# Binder variants against a bacterial helix-hairpin-helix domain-containing protein

Target sequence: MKLSVVAPSDKHLAIRDFQRIPGVGRQIAEDLWALGYRSVEELRGQDPDSMYEKLCDQSHVIIDRCMLYVFRCAVYFASNSRHDPELLKWWRWKDRQKAANE

Starting minibinder sequence: SSEKEEMQAIARRILEIAPAELERELGPGAGQAEVDVSEDEAYFILFEYDNALKGLISAGKIEDEEKREQIKALIEQIHEVFQ

In silico complex, binder last:
Amino acid sequence: MKLSVVAPSDKHLAIRDFQRIPGVGRQIAEDLWALGYRSVEELRGQDPDSMYEKLCDQSHVIIDRCMLYVFRCAVYFASNSRHDPELLKWWRWKDRQKAANE
Amino acid sequence: SSEKEEMQAIARRILEIAPAELERELGPGAGQAEVDVSEDEAYFILFEYDNALKGLISAGKIEDEEKREQIKALIEQIHEVFQ
């Protein structure tokens, strides 16, 4: 009988990696895993609207819109080697109100 | 009142209702957090509260029905501010 050395699971490593993203705690890191992502690098160039819609579909609920803002921030984080500190605040990614008559 | 003041008021209400739940989910001191904070910090704090409390409700870990309904109402207020 052979005993295998058990390495830390890929999921635990991914969850830790995702938590480097501003606004991403344990639960949102689990959501990214459920969407099929395995590292922050894999978020590069992804579409936050599609990520949000897929998560809503998997959950069978309409998740609060702030999750879309978190995903916008997360894709920005992953897609750039340097970051504007203001753009690391997920609430800066809310929809812009249009001026009247636009 | 400003959006900051509204967020602070919601956070105070949550601390009155569920300090032990916050400490369990967010760690020591979370149940006694100071919420007279900047707008940015208020967004951060309410986001943490929203995620922690929704998780407890979904897991059935807030057993008192009246407390659970109060928390759900506050979560809805958070989401209105986040819109």

All structures and binding effects described here are computed rather than measured, and may be mistaken.

## Helices 3 and 4 around target Trp90 and Trp91

Trial 1 applies Ala42Leu to binder helix 3, where the alanine has no stable contact with the target. The predicted effect is a tighter hold, and the variant becomes the baseline, the design on which further mutations are made. Leu42 makes no lasting contact either, so the interface does not explain the gain.

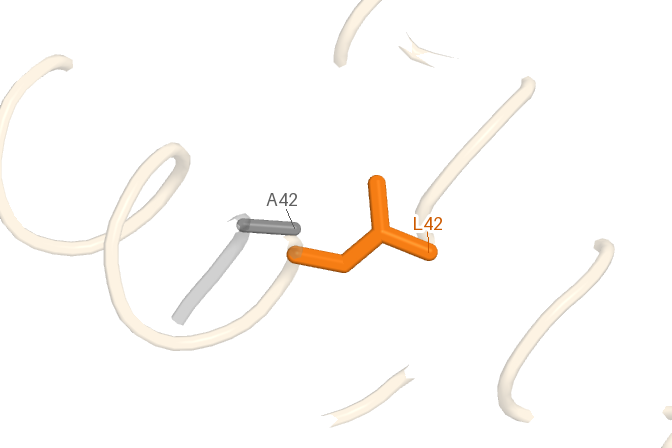
Ala42Leu is shown with the old side chain gray and the new one orange; target residues, blue in close-ups, are too distant to appear here. Throughout, dashed lines are the polar contacts of just the one model drawn; the text goes by what most predictions agree on, which may be fewer bonds.

Trial 2 makes Phe82Leu in helix 4, replacing a ring that rests against target Cys66 and Trp90. This variant is modelled as a much weaker binder and is set aside. Leu82 keeps Cys66 and gains a backbone hydrogen bond to target Lys94, while binder Val81 loses its own. Both Leu82 and binder Tyr43 lack contact with Trp90, suggesting that the phenyl ring supports packing around that tryptophan.

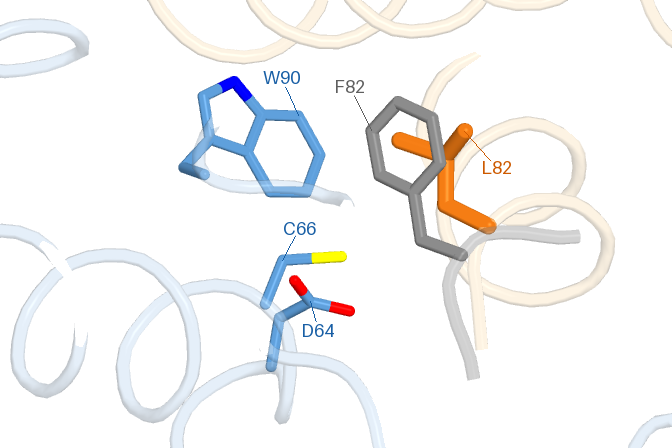
Phe82Leu is shown with target Asp64, Cys66 and Trp90.

Trial 3 introduces Phe44Glu in helix 3, where the phenylalanine only grazes target Trp91. With this mutation, binding is expected to strengthen, and it joins the baseline. Glu44 lies against Trp91, so a flexible, polar side chain may suit this site better than a rigid hydrophobic ring.

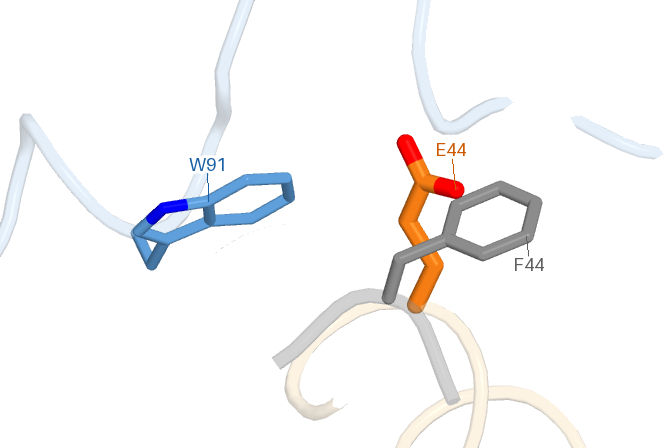
Phe44Glu appears beside target Trp91.

Trial 4 tests Phe47Arg, replacing a helix 3 ring that contacts target Ile28 and Trp90. Carrying it, the binder is predicted to be far weaker than the baseline, so Phe47 stays. The variant cannot be placed reliably on the target. A plausible cause is the cost of burying a charge in a hydrophobic patch.

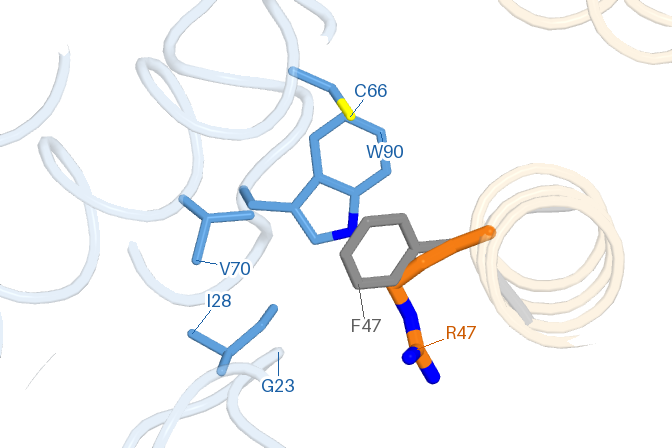
Phe47Arg is overlaid on the baseline pose, with target Gly23, Ile28, Cys66, Val70 and Trp90.

Trial 5, Tyr43Trp, enlarges a helix 3 residue that lies against target Trp90 and Trp91 and hydrogen-bonds to Lys94. The prediction, in short, is worse binding, and the baseline stands. Trp43 touches all three residues, and binder Phe82 gains contact with target Asp64 and a backbone hydrogen bond to Tyr69. These additions apparently fail to offset the loss of the tyrosine's hydrogen bond.

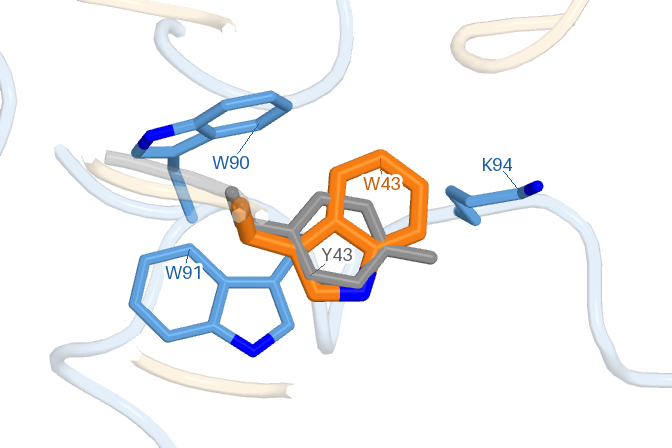
Tyr43Trp is drawn with target Trp90, Trp91 and Lys94.

## The binder's C-terminal end and position 50

Trial 6 places Gln83Trp at the binder's C terminus, where glutamine brushes target Tyr69 and Lys94. The mutation is expected to lower affinity and is not kept. Trp83 settles against target Arg65 instead, and its bulk may be awkward to accommodate at the chain end.

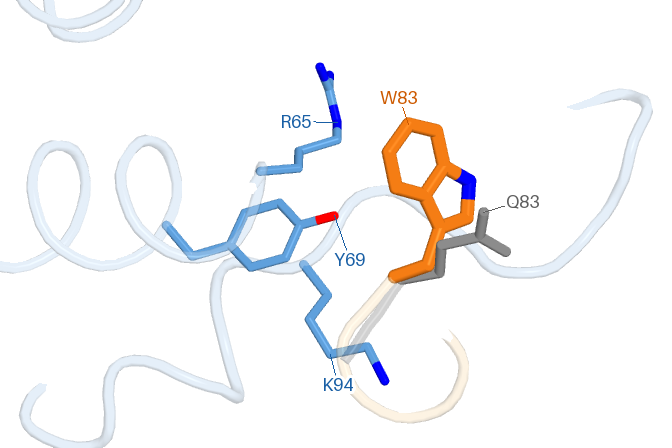
Gln83Trp is shown with target Arg65, Tyr69 and Lys94.

Trial 7, Phe82Tyr, adds a hydroxyl to the ring that meets target Cys66 and Trp90. The computed effect is a looser hold, so Phe82 remains. Tyr82 keeps both partners, but binder Tyr43 loses Trp90. Making room for the hydroxyl may disturb the neighbouring packing.

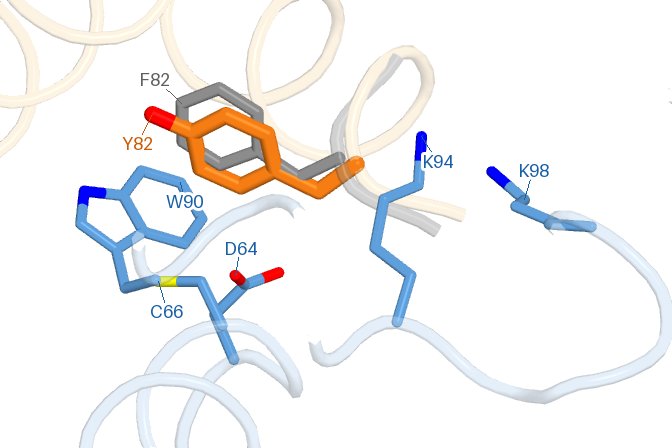
Phe82Tyr appears with target Asp64, Cys66, Trp90, Lys94 and Lys98.

Trial 8, Asp50Arg, reverses the charge of a helix 3 residue with no persistent target contact. The variant is predicted to be a stronger binder and becomes the baseline. Arg50 makes only glancing contact with target Ile63, Asp64, Cys66 and Met67. Exchanging a negative charge for a positive one near Asp64 may help, although no stable salt bridge appears.

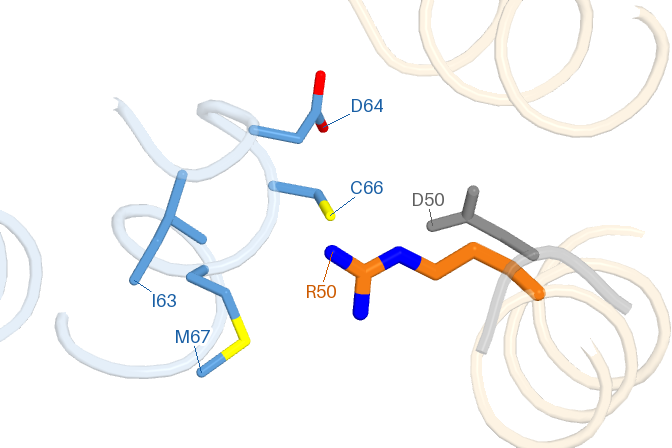
Asp50Arg is drawn with target Ile63, Asp64, Cys66 and Met67.

## The target-facing side of helix 3

Trial 9 makes Asp40Thr. The binder's aspartate forms salt bridges with target Lys89 and Arg92, sits against Lys89 and Trp91, and hydrogen-bonds to Trp91, with the like-charged Glu86 nearby. When threonine replaces it, binding is expected to weaken sharply, so Asp40 is retained. Thr40 keeps only the packing against Trp91, and the missing salt bridges and hydrogen bond probably account for the drop.

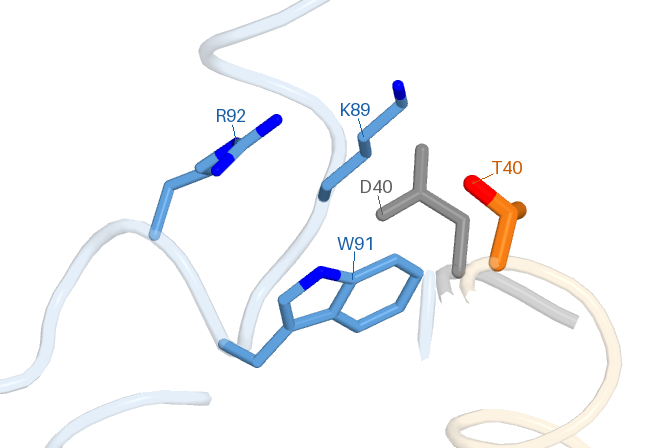
Asp40Thr is shown with target Lys89, Trp91 and Arg92.

Trial 10, Glu44Arg, reverses the charge of a side chain lying against target Trp91. Carrying it, the binder is predicted to be about as strong as the baseline, which keeps Glu44. Arg44 also rests on Trp91, suggesting that this contact depends on the aliphatic stem both residues share more than on the sign of the charge.

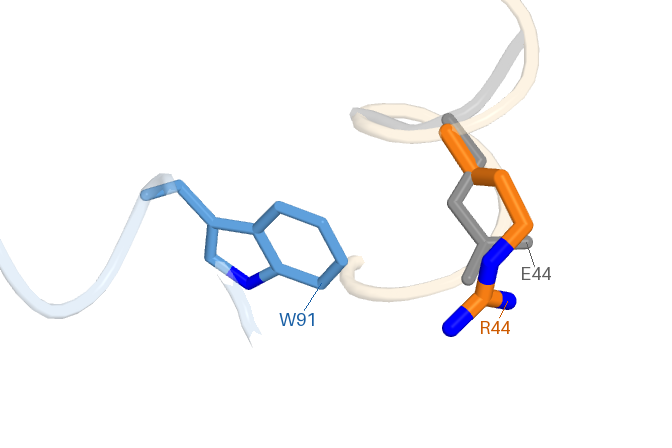
Glu44Arg appears beside target Trp91.

Trial 11, Phe47Val, shrinks a residue that in this baseline touches target Gly23, Ile28, Val70 and Trp90. In brief, much worse binding is predicted, and the mutation is dropped. Val47 reaches only Trp90. Valine is hydrophobic but seems too short to span the patch.

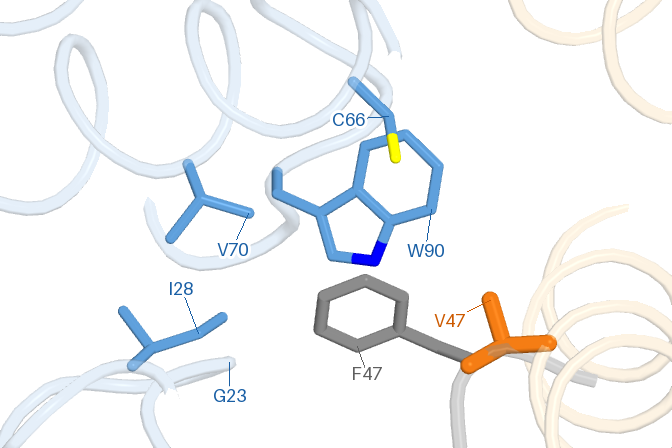
Phe47Val is drawn with target Gly23, Ile28, Cys66, Val70 and Trp90.

Trial 12, Asp40Glu, lengthens the acidic side chain that bridges target Lys89 and Arg92 and hydrogen-bonds to Trp91. The mutation is expected to lower affinity greatly and is not adopted. Glu40, still near target Glu86, keeps its packing and the Lys89 salt bridge but loses the Arg92 bridge and the hydrogen bond. The extra methylene probably carries the carboxylate out of position.

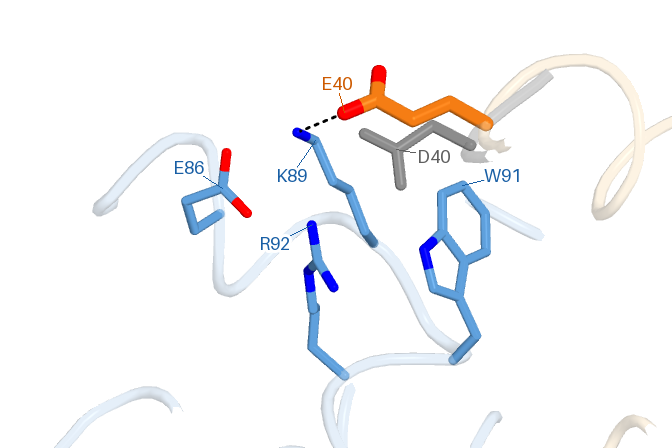
Asp40Glu is shown with target Glu86, Lys89, Trp91 and Arg92.

Trial 13, Phe47Tyr, puts a hydroxyl on the ring seated among target Gly23, Ile28, Val70 and Trp90. The modelled hold on the target is looser, leaving the baseline unchanged. Tyr47 hydrogen-bonds to the Gly23 backbone and still touches Gly23 and Trp90, but loses Ile28 and Val70. The new bond seems to be worth less than the hydrophobic contacts it replaces.

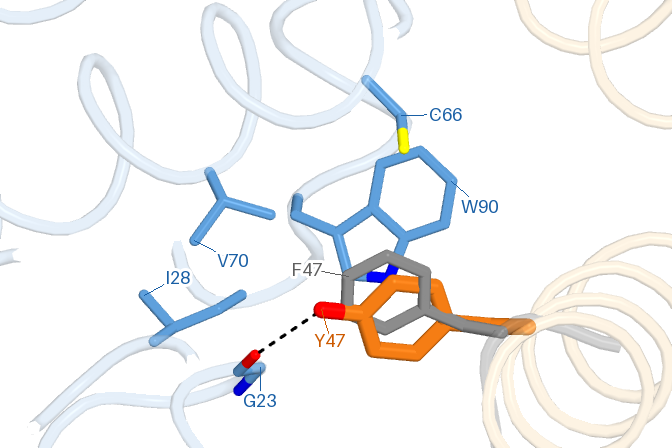
Phe47Tyr appears with target Gly23, Ile28, Cys66, Val70 and Trp90.

Trial 14, Tyr43Lys, replaces a residue that now lies against target Trp90, Trp91 and Lys94 and hydrogen-bonds to that lysine. The variant is computed to be a weaker binder and is set aside. Lys43 retains only Trp91 and brings a positive charge near target Arg92, so lost packing and repulsion may both contribute. Elsewhere, binder Glu3 loses its salt bridge to target Lys94, while Gln83 gains a backbone hydrogen bond to it. Binder Phe47 trades target Gly23 for Cys66, which Phe82 no longer touches.

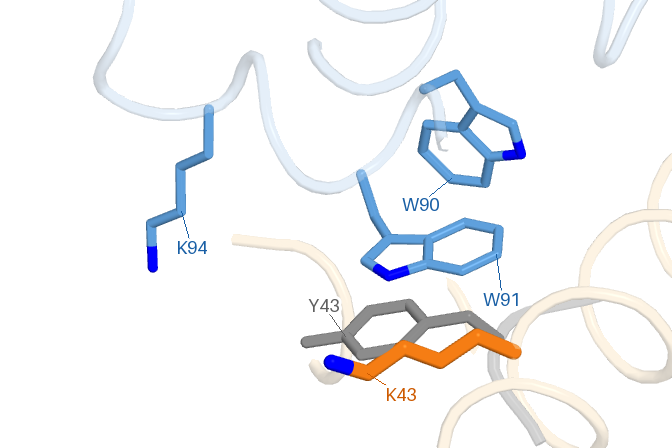
Tyr43Lys is drawn with target Trp90, Trp91 and Lys94.

## Binder positions 40, 82 and 83

Trial 15 applies Gln83Trp to a baseline that now contains Arg50, and in which the glutamine lightly touches target Asp64, Tyr69 and Lys94. Binding is expected to weaken greatly, so Gln83 stays. Trp83 lies against target Asp64 and Arg65, and binder Arg50 gains packing and a salt bridge with Asp64. However, binder Tyr43 loses target Trp90, and Phe47 exchanges Gly23 for Cys66. The indole may gain its peripheral contacts at the expense of central ones.

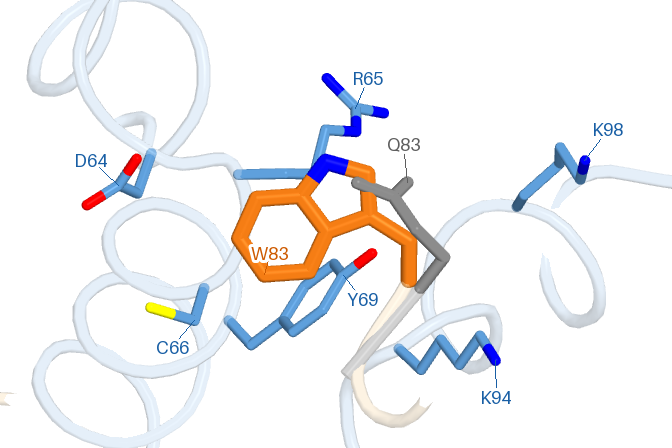
Gln83Trp is shown with target Asp64, Arg65, Cys66, Tyr69, Lys94 and Lys98.

Trial 16, Asp40Asn, puts a similarly sized amide in place of the carboxylate paired with target Lys89 and Arg92. Carrying it, the binder is predicted to be weaker than the baseline, which stands. Asn40 still touches Lys89 and Trp91 and keeps the hydrogen bond to Trp91, but forms neither salt bridge. Aspartate's shape and charge therefore both appear to matter.

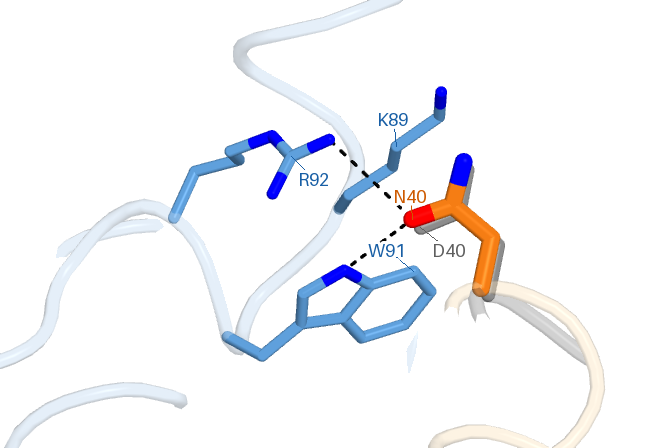
Asp40Asn appears with target Lys89, Trp91 and Arg92.

Trial 17, Gln83Asp, replaces the terminal residue that skims target Asp64, Tyr69 and Lys94. The prediction amounts to no real change in binding, and Gln83 is kept. Asp83 only brushes target Arg65, Tyr69 and Lys94, probably too loosely for its charge to matter.

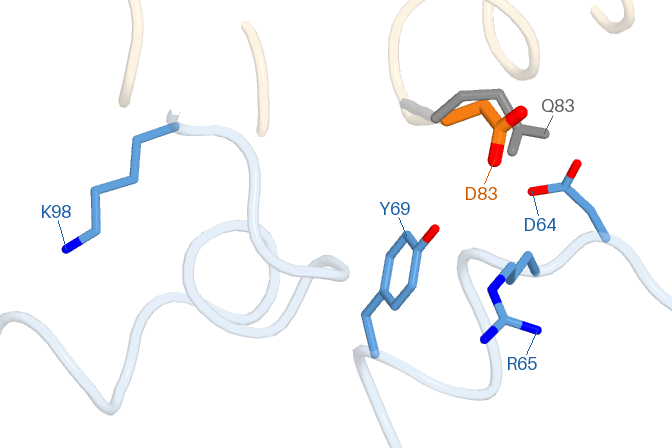
Gln83Asp is drawn with target Asp64, Arg65, Tyr69 and Lys98.

Trial 18, Phe82His, changes the helix 4 ring that contacts target Cys66 and Trp90. The mutation is expected to reduce affinity and is not carried forward. His82 keeps Trp90 but loses Cys66, while binder Phe47 picks up Cys66 and Arg50 forms a salt bridge with target Asp64. The smaller, more polar ring probably covers this nonpolar surface less well.

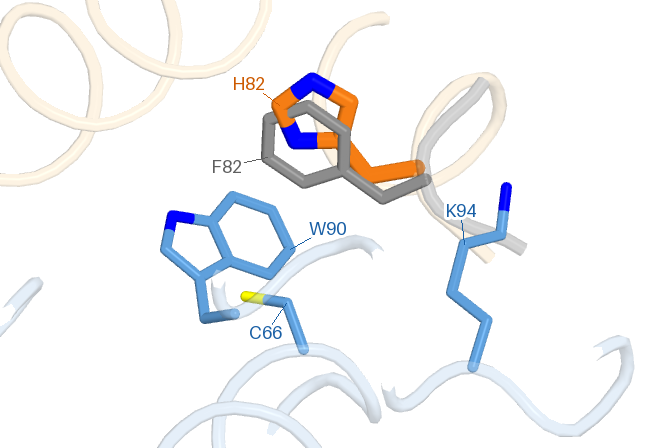
Phe82His is shown with target Cys66, Trp90 and Lys94.

## The whole interface

The best design overall combines Ala42Leu, Phe44Glu and Asp50Arg, and is predicted to bind far better than the starting design.

Final sequence: SSEKEEMQAIARRILEIAPAELERELGPGAGQAEVDVSEDELYEILFEYRNALKGLISAGKIEDEEKREQIKALIEQIHEVFQ

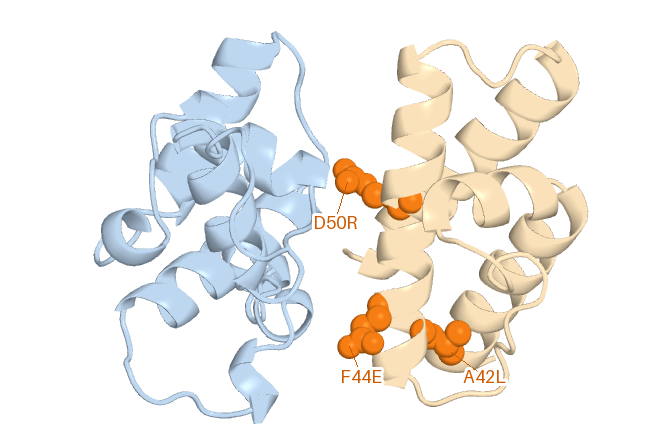
The final complex shows the target in pale blue and the binder in pale orange, with the side chains from Ala42Leu, Phe44Glu and Asp50Arg as orange spheres.

The predictions favor an interface carried by binder positions 40, 43, 47 and 82. Aspartate at 40 appears to have the length and charge to engage target Lys89, Trp91 and Arg92 together. Tyrosine at 43 combines packing against target Trp90 and Trp91 with a hydrogen bond to Lys94. Phenylalanines at 47 and 82 cover the largely nonpolar surface formed by target Gly23, Ile28, Cys66, Val70 and Trp90.

The predicted gains lie around this core: leucine at 42, a long polar residue of either charge at 44, and arginine at 50, near target Asp64. Position 83 accepts glutamine or aspartate. The predictions disfavor lengthening or neutralizing Asp40, replacing Tyr43 with tryptophan or lysine, placing smaller or more polar side chains at 47 or 82, and ending the chain with tryptophan.